Interviewer: The target is toxin HigB-2, with this sequence: MVIVETSVFTRLVCQLMEDEQYRKLQLVLIDNPKAGAVIPGSGGLRKVRWNLAGQGKRGGLRVIYYWTGALNEIYMLYVYSKNVRSDLSREQLRQLKQVVMKWEQ

The starting nanobody, numbered sequentially along its chain, is: QVQLQESGGGLVEAGGSLRLSCLGSGLISSLFYVGWFRQAPGKEREFVASITMRDSITNYADSVKGRFTISRDNAKNTVYLQMSSLKPEDTAVYYCAGRAYDEPRVWGQGTQVTVSS

Folding the sequences together gives this model.
Amino acid sequence: MVIVETSVFTRLVCQLMEDEQYRKLQLVLIDNPKAGAVIPGSGGLRKVRWNLAGQGKRGGLRVIYYWTGALNEIYMLYVYSKNVRSDLSREQLRQLKQVVMKWEQ
Amino acid sequence: QVQLQESGGGLVEAGGSLRLSCLGSGLISSLFYVGWFRQAPGKEREFVASITMRDSITNYADSVKGRFTISRDNAKNTVYLQMSSLKPEDTAVYYCAGRAYDEPRVWGQGTQVTVSS
Repeated sequence: MVIVETSVFTRLVCQLMEDEQYRKLQLVLIDNPKAGAVIPGSGGLRKVRWNLAGQGKRGGLRVIYYWTGALNEIYMLYVYSKNVRSDLSREQLRQLKQVVMKWEQ
Repeated sequence: QVQLQESGGGLVEAGGSLRLSCLGSGLISSLFYVGWFRQAPGKEREFVASITMRDSITNYADSVKGRFTISRDNAKNTVYLQMSSLKPEDTAVYYCAGRAYDEPRVWGQGTQVTVSS
């Protein structure tokens, strides 16, 4: 399983969690790439909830990703805190889907 | 843009060994990773092994763990797949691929590996 990150995801994940916390998230998704539910109408984008240890409700993160199936790649597209912003709009999800389509050529 | 070319495929008897090479036309160290994939007739292309170029983290498909080893030689701008204990089910066209940040995968042309019983 290869983890592939957008540049925006890399910047955000470094701001939102420590390296060891991110490694745990990676291991969960590698073991179960279907852990996040498919976002309806998104073309296969998935959202998983990720709670940072010891943070309670303040550590509630949402990770948007895509799993390629047999090619065994996970595209880490976006990450955000529910405490700071609402869920992504349809247009934002469409933009993330366009990144996937470019990467899948 | 880096271009990739495989070599080293061929016919080998079951239990045998073969080393595939993936040569870059530009620096492969500029890629996030290089991986090996394979496609048998009538099947979808599937992951075999990968190596990250910054820190050399390797990953393998379960079907090849303990039999295949991915490695690299930056001086030769090449990634290798050492295949051992080959089985007829390993018969496929083998592709190398890599990806720069925010870019589509770049695929090689493929090299045929045929494992006879």

Designer: All structures and binding effects here are computed, not measured, and may be mistaken.

Interviewer: What happens with E103M and R105W in the binder's CDR3?

Designer: The mutant ranks far worse, and no reliable complex emerges. Binder E103 only grazes target W103, but R105 forms salt bridges with target E73 and E104 and a hydrogen bond to Y75. Losing that positive charge is the likelier cause, though the paired substitution leaves this uncertain.

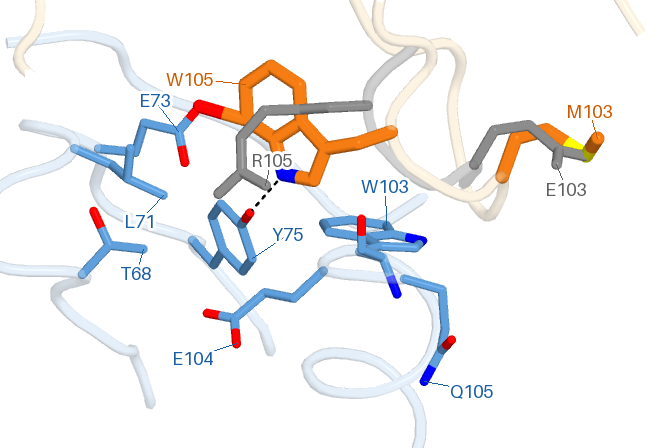
R105W and E103M near target E73, Y75, W103 and E104, with old side chains gray, new ones orange and target residues blue. Dashes in these pictures mark polar contacts in a single prediction; the text follows the consensus of the predictions, so the two can differ.

Interviewer: And I57F, in CDR2?

Designer: Predicted affinity is lower. I57 has no lasting contact with the target and the mutant's placement is uncertain, so the contacts offer no explanation.

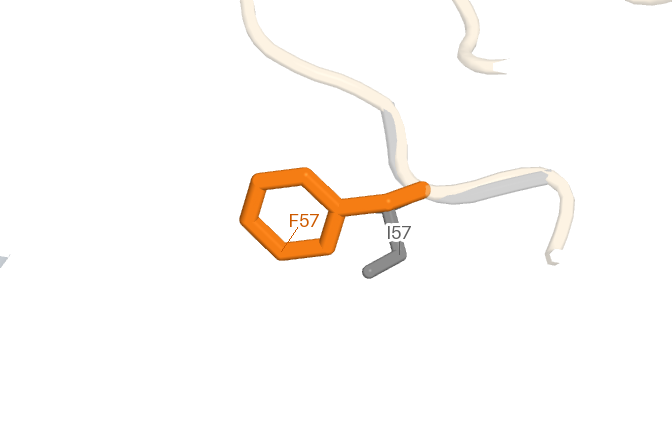
I57F laid onto the parent's pose, with no target residue close enough to draw.

Interviewer: How about D102E with R105T?

Designer: Computed binding drops sharply, without a dependable pose. D102 only brushes the target around S7, and glutamate keeps its charge. Threonine is short and neutral, so it probably cannot replace arginine's pairing with target E73 and E104.

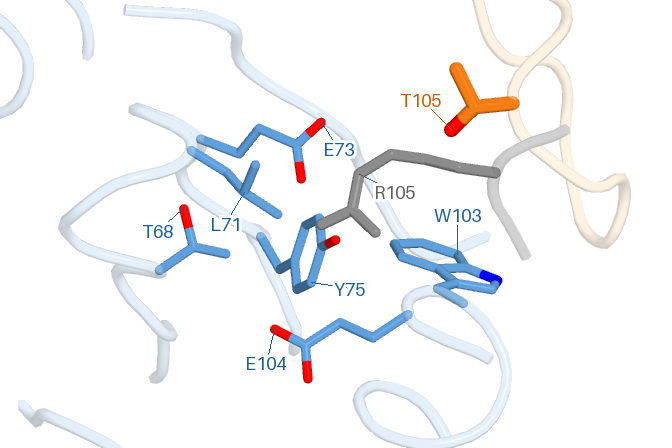
R105T near target E73, Y75 and E104.

Interviewer: Suppose Y101F comes with R105I.

Designer: That is a much poorer predicted binder, with no clear docking. In the parent sequence, CDR3's Y101 rests against target S7 and hydrogen-bonds to T10. The mutant removes both its hydroxyl and the charge at 105, and their effects cannot be separated here.

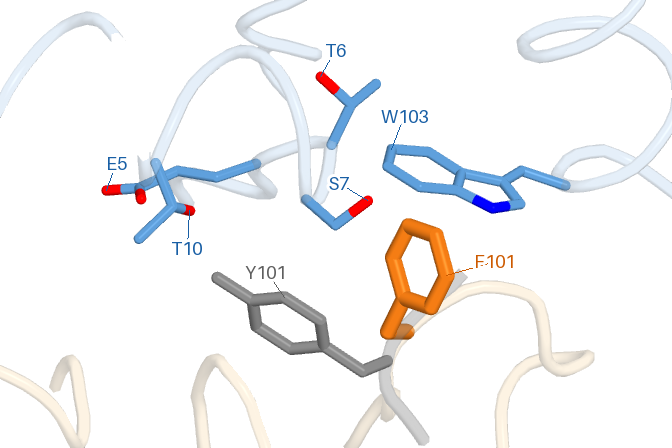
Y101F near target E5, S7 and T10.

Interviewer: What about Y33L in CDR1 and P104V in CDR3?

Designer: Together they are predicted to be very harmful, leaving the pose unresolved. Y33 lies against target V2 and hydrogen-bonds to E73, while P104 sits against target K102 and Q105. Leucine lacks the ring and hydroxyl, and valine lacks proline's backbone constraint. Either could matter.

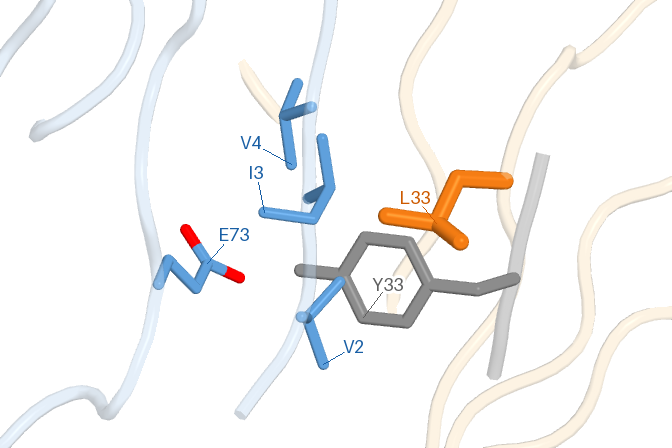
Y33L near target V2, I3, V4 and E73.

Interviewer: And N59R in CDR2, with D102E?

Designer: The ranking is essentially unchanged. Either residue at 59 only skims target M1. The longer E102 hydrogen-bonds to the side chain and backbone of target S7 and leans on W103, without a net gain. This tolerance points toward R105T as the problem in the earlier pair. The parent sequence stays.

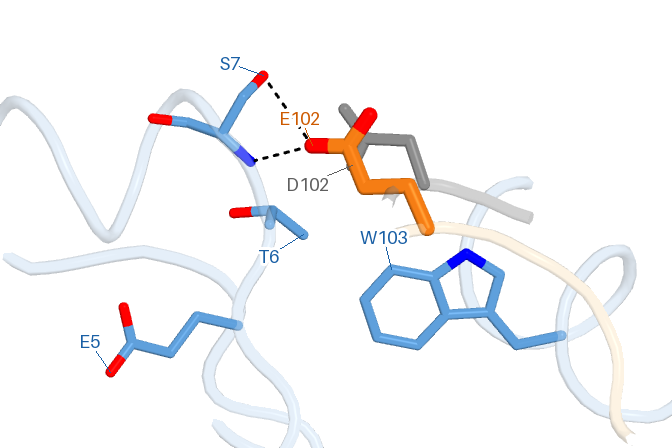
D102E near target E5, T6, S7 and W103.

Interviewer: What does Y101D do?

Designer: It is predicted to be harmless, though no improvement, so it is not kept. Aspartate gives up tyrosine's contacts with target S7 and T10 and makes no stable replacements. Those contacts appear dispensable here.

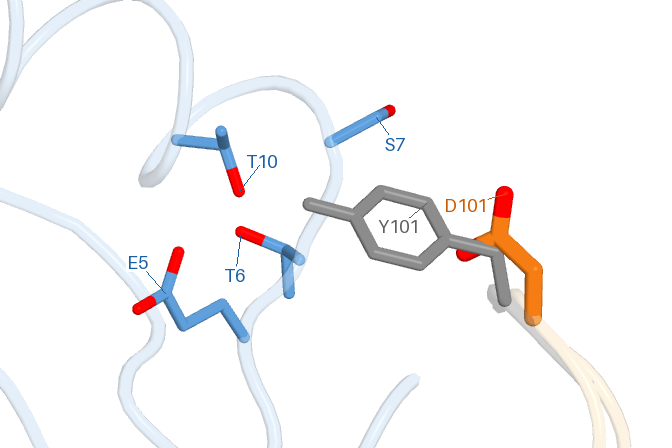
Y101D near target E5, T6, S7 and T10.

Interviewer: And Y101K with R105H?

Designer: Predicted affinity is far lower, and the binder has no trustworthy placement. Lysine puts a positive charge where tyrosine meets target S7 and T10. Histidine is shorter than arginine and mostly neutral, so probably a poor partner for target E73 and E104. Every mutant losing R105 fares badly, though each carries another substitution.

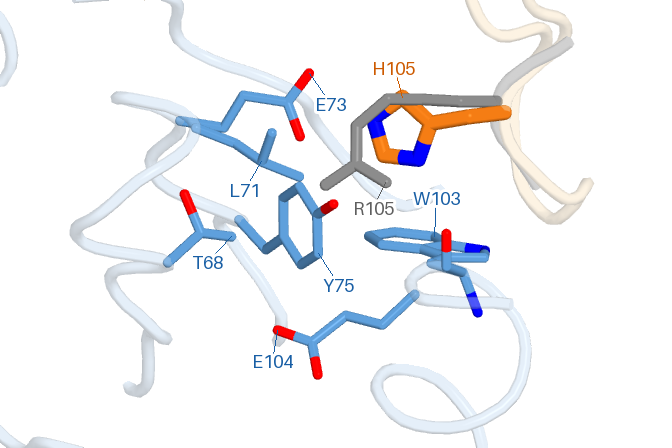
R105H near target E73, Y75 and E104.

Interviewer: What about Y33H alone?

Designer: It ranks far worse, with no convincing pose. Histidine is aromatic too, but smaller and more polar. I infer that the site wants tyrosine's larger ring against target V2 and perhaps its reach to E73, which also fits the mutant containing Y33L.

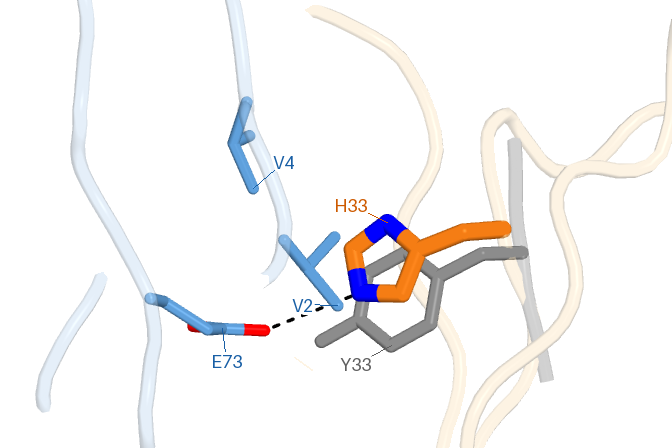
Y33H near target V2, V4 and E73.

Interviewer: And Y101F alone?

Designer: Computed binding goes down, and the pose becomes uncertain. Phenylalanine cannot hydrogen-bond to target T10, but Y101D loses that bond harmlessly, so the contacts do not explain this. The position may prefer a polar group to a purely hydrophobic one.

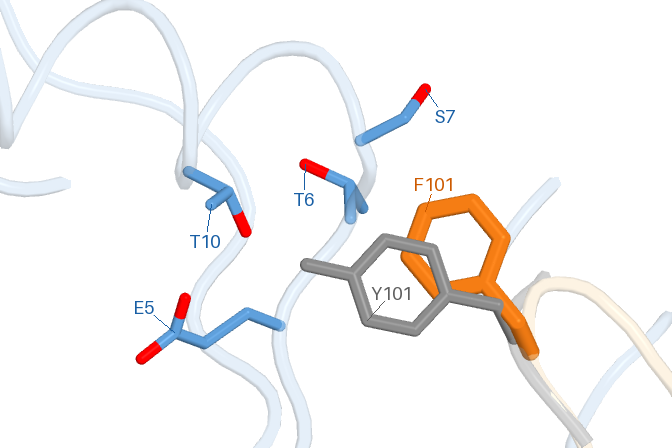
Y101F near target E5, T6, S7 and T10.

Interviewer: How do S56G and T58I in CDR2 fare?

Designer: The mutant ranks about level with the parent sequence, which stays. Neither position engages the target consistently before or after, which may explain the tolerance.

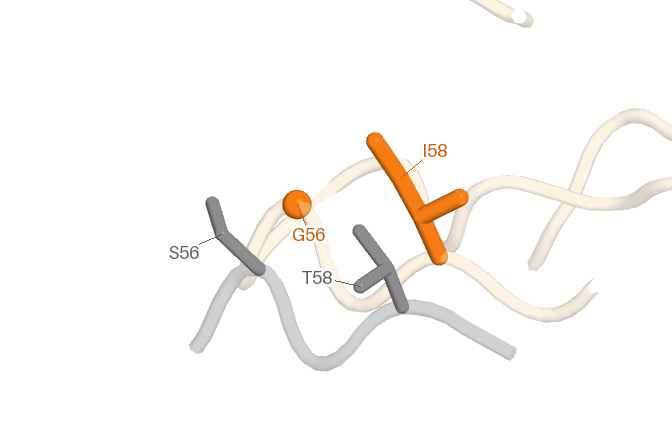
S56G and T58I, with no target residue close enough to draw.

Interviewer: What if Y33H is paired with R99E in CDR3?

Designer: Predicted binding falls steeply, with no settled complex. R99 forms a salt bridge with target E73, lies against Y75 and W103, and hydrogen-bonds to Y75 and the W103 backbone. Glutamate would face E73 with a like charge, but Y33H is already very harmful alone, so R99E's share is unknown.

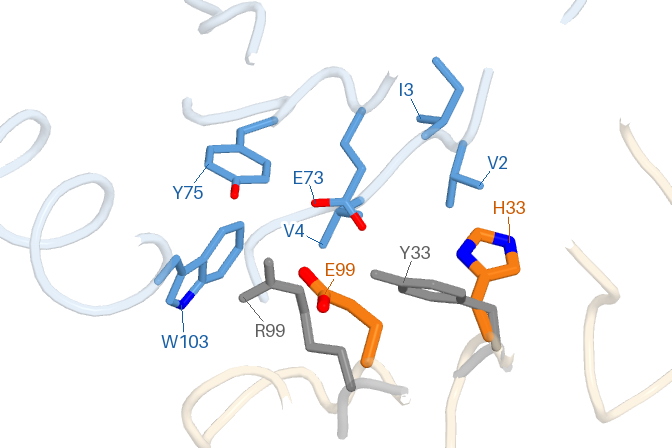
R99E and Y33H laid onto the parent's pose, near target V2, E73, Y75 and W103.

Interviewer: And T52R in CDR2, with R99Y?

Designer: This is a better predicted binder and becomes the parent sequence. Y99 trades arginine's salt bridge for a hydrogen bond to target E73 and covers V2, V4 and W103, a hydrophobic patch that plausibly suits a ring. Position 52, previously without steady contact, now puts a positive charge near target R23, which looks unfavorable, but neither substitution is isolated.

Elsewhere, binder Y33 gains contact with target I3, and F47 and S50 engage M1. Y33 loses its hydrogen bond to E73, and R105 its salt bridge to E104.

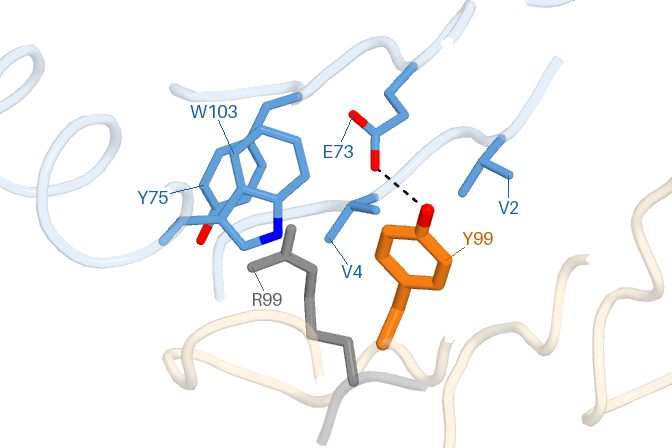
R99Y near target V2, V4, E73, Y75 and W103.

Interviewer: On that background, what about D55N and I57F in CDR2?

Designer: Computed binding goes up, and both are carried forward. Neither old residue holds the target steadily. Now N55 hydrogen-bonds to target D19, which aspartate would tend to repel, and F57 lies against D19, E20 and R23. Binder R52 gains a salt bridge with target E5 and contact with Y22, while framework F37 shifts from target L71 to V2. Since I57F alone is harmful in the starting sequence, any benefit from it seems to depend on the accompanying substitutions.

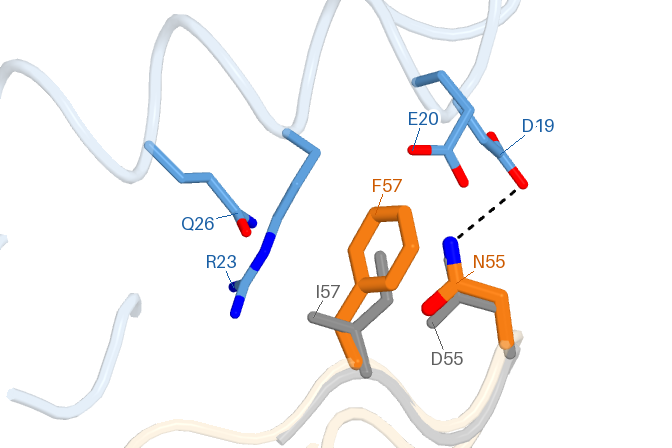
I57F and D55N near target D19, E20, R23 and Q26, with the old binder laid onto the new pose.

Interviewer: What happens with F57L and Y99R?

Designer: The mutant ranks far worse and lacks a credible pose. It removes the ring against target D19, E20 and R23, along with the ring over V2 and V4. Arginine at 99 is acceptable in the starting design, so the shifted interface may no longer suit it, or F57L may be responsible.

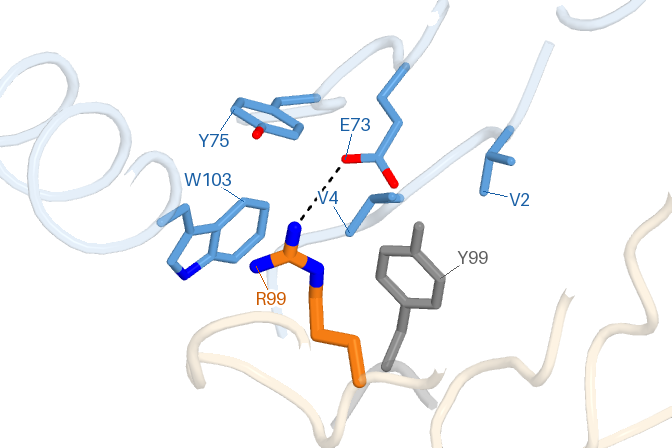
Y99R near target V2, V4, E73, Y75 and W103.

Interviewer: And R52K with R54V, both in CDR2?

Designer: Predicted affinity is much lower. Lysine keeps the charge but loses R52's contacts with target E5 and Y22, and valine loses R54's contact with C14. Binder N55 and F57 also release target D19, while the framework returns to A70 and L71. Arginine's reach may help anchor this loop, though I cannot say which position matters more.

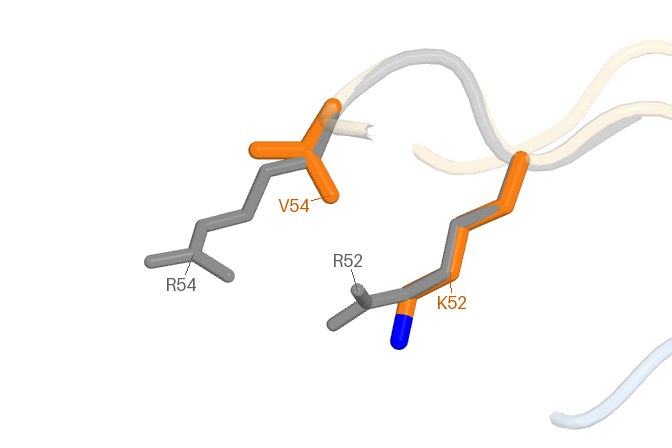
R52K and R54V, with the old binder laid onto the new pose and no target residue close enough to draw.

Interviewer: How about F57L with Y101V?

Designer: The pair is predicted to be strongly harmful, and docking is uncertain. Y101 now lies along target E5, T6, S7 and T10, hydrogen-bonding to T10, and valine is small and nonpolar. Leucine may cover the target's D19 to R23 stretch less well than phenylalanine. Both F57L mutants fare badly, but neither isolates it.

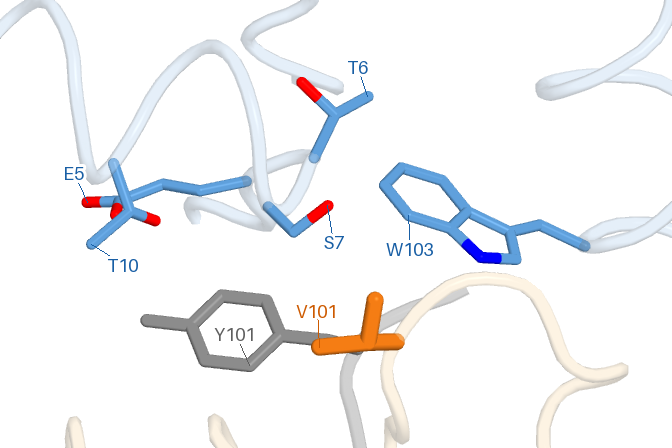
Y101V near target E5, T6, S7 and T10.

Interviewer: And F32N, in CDR1?

Designer: It ranks far better and is kept. Phenylalanine rests on target V4 and E5, whereas asparagine stays against E5 and hydrogen-bonds to its backbone. A small amide probably suits this exposed strand backbone better than a bulky ring.

Binder R54 also gains contact with target T10, D102 a hydrogen bond to the S7 backbone, and E103 a salt bridge with K102. Y101 loses its contact with T6 and its hydrogen bond to T10.

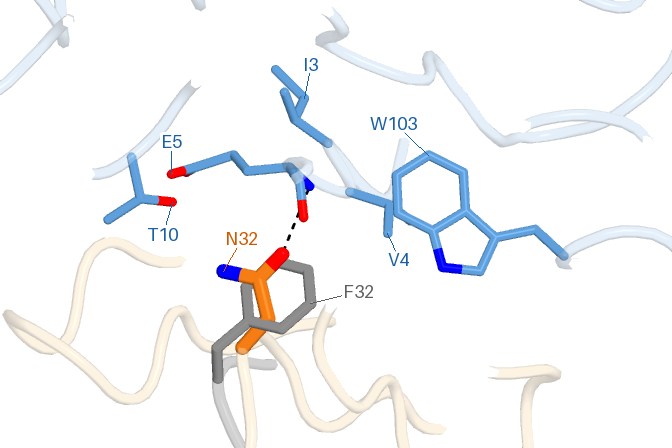
F32N near target I3, V4, E5 and T10.

Interviewer: Which design comes out best overall?

Designer: The one carrying F32N, T52R, D55N, I57F and R99Y. It ranks far above the start and has a confidently predicted interface. Its sequence is: QVQLQESGGGLVEAGGSLRLSCLGSGLISSLNYVGWFRQAPGKEREFVASIRMRNSFTNYADSVKGRFTISRDNAKNTVYLQMSSLKPEDTAVYYCAGYAYDEPRVWGQGTQVTVSS

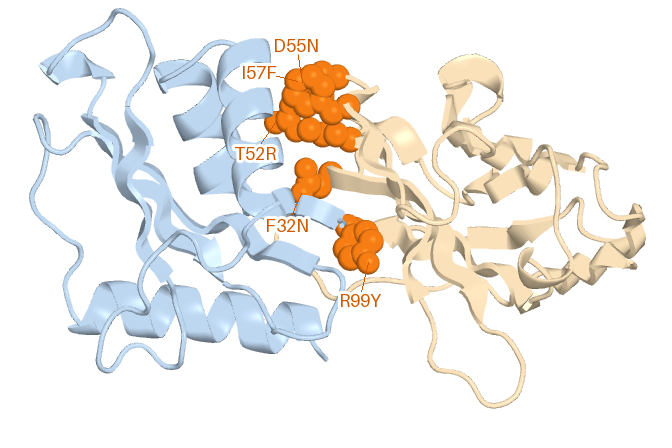
The whole final complex, with the target pale blue, the binder pale orange and side chains differing from the start as orange spheres.

Interviewer: What does this target want from a binder?

Designer: The predictions favor aromatic cover for the target's N-terminal residues, M1 to V4, from binder Y33, F37, F47 and Y99, with hydrogen bonds to the backbone there and at E5. A small amide at binder position 32 has the clearest support, since it stands as a single substitution.

They also favor arginines at 52 and 105, facing target E5 and E73, and acidic residues at 102 and 103, facing S7 and K102. Against the target's helical D19 and R23, they favor neutral, polar N55 and aromatic F57, with R54 reaching T10 and C14. Much of that evidence comes from paired substitutions.

The predictions argue against shrinking Y33, replacing R105, shortening R52 and R54 together, or putting a bulky ring at 32 or a purely hydrophobic side chain at 101. Context matters too, since phenylalanine at 57 is predicted to be harmful in the starting sequence yet belongs to the best design.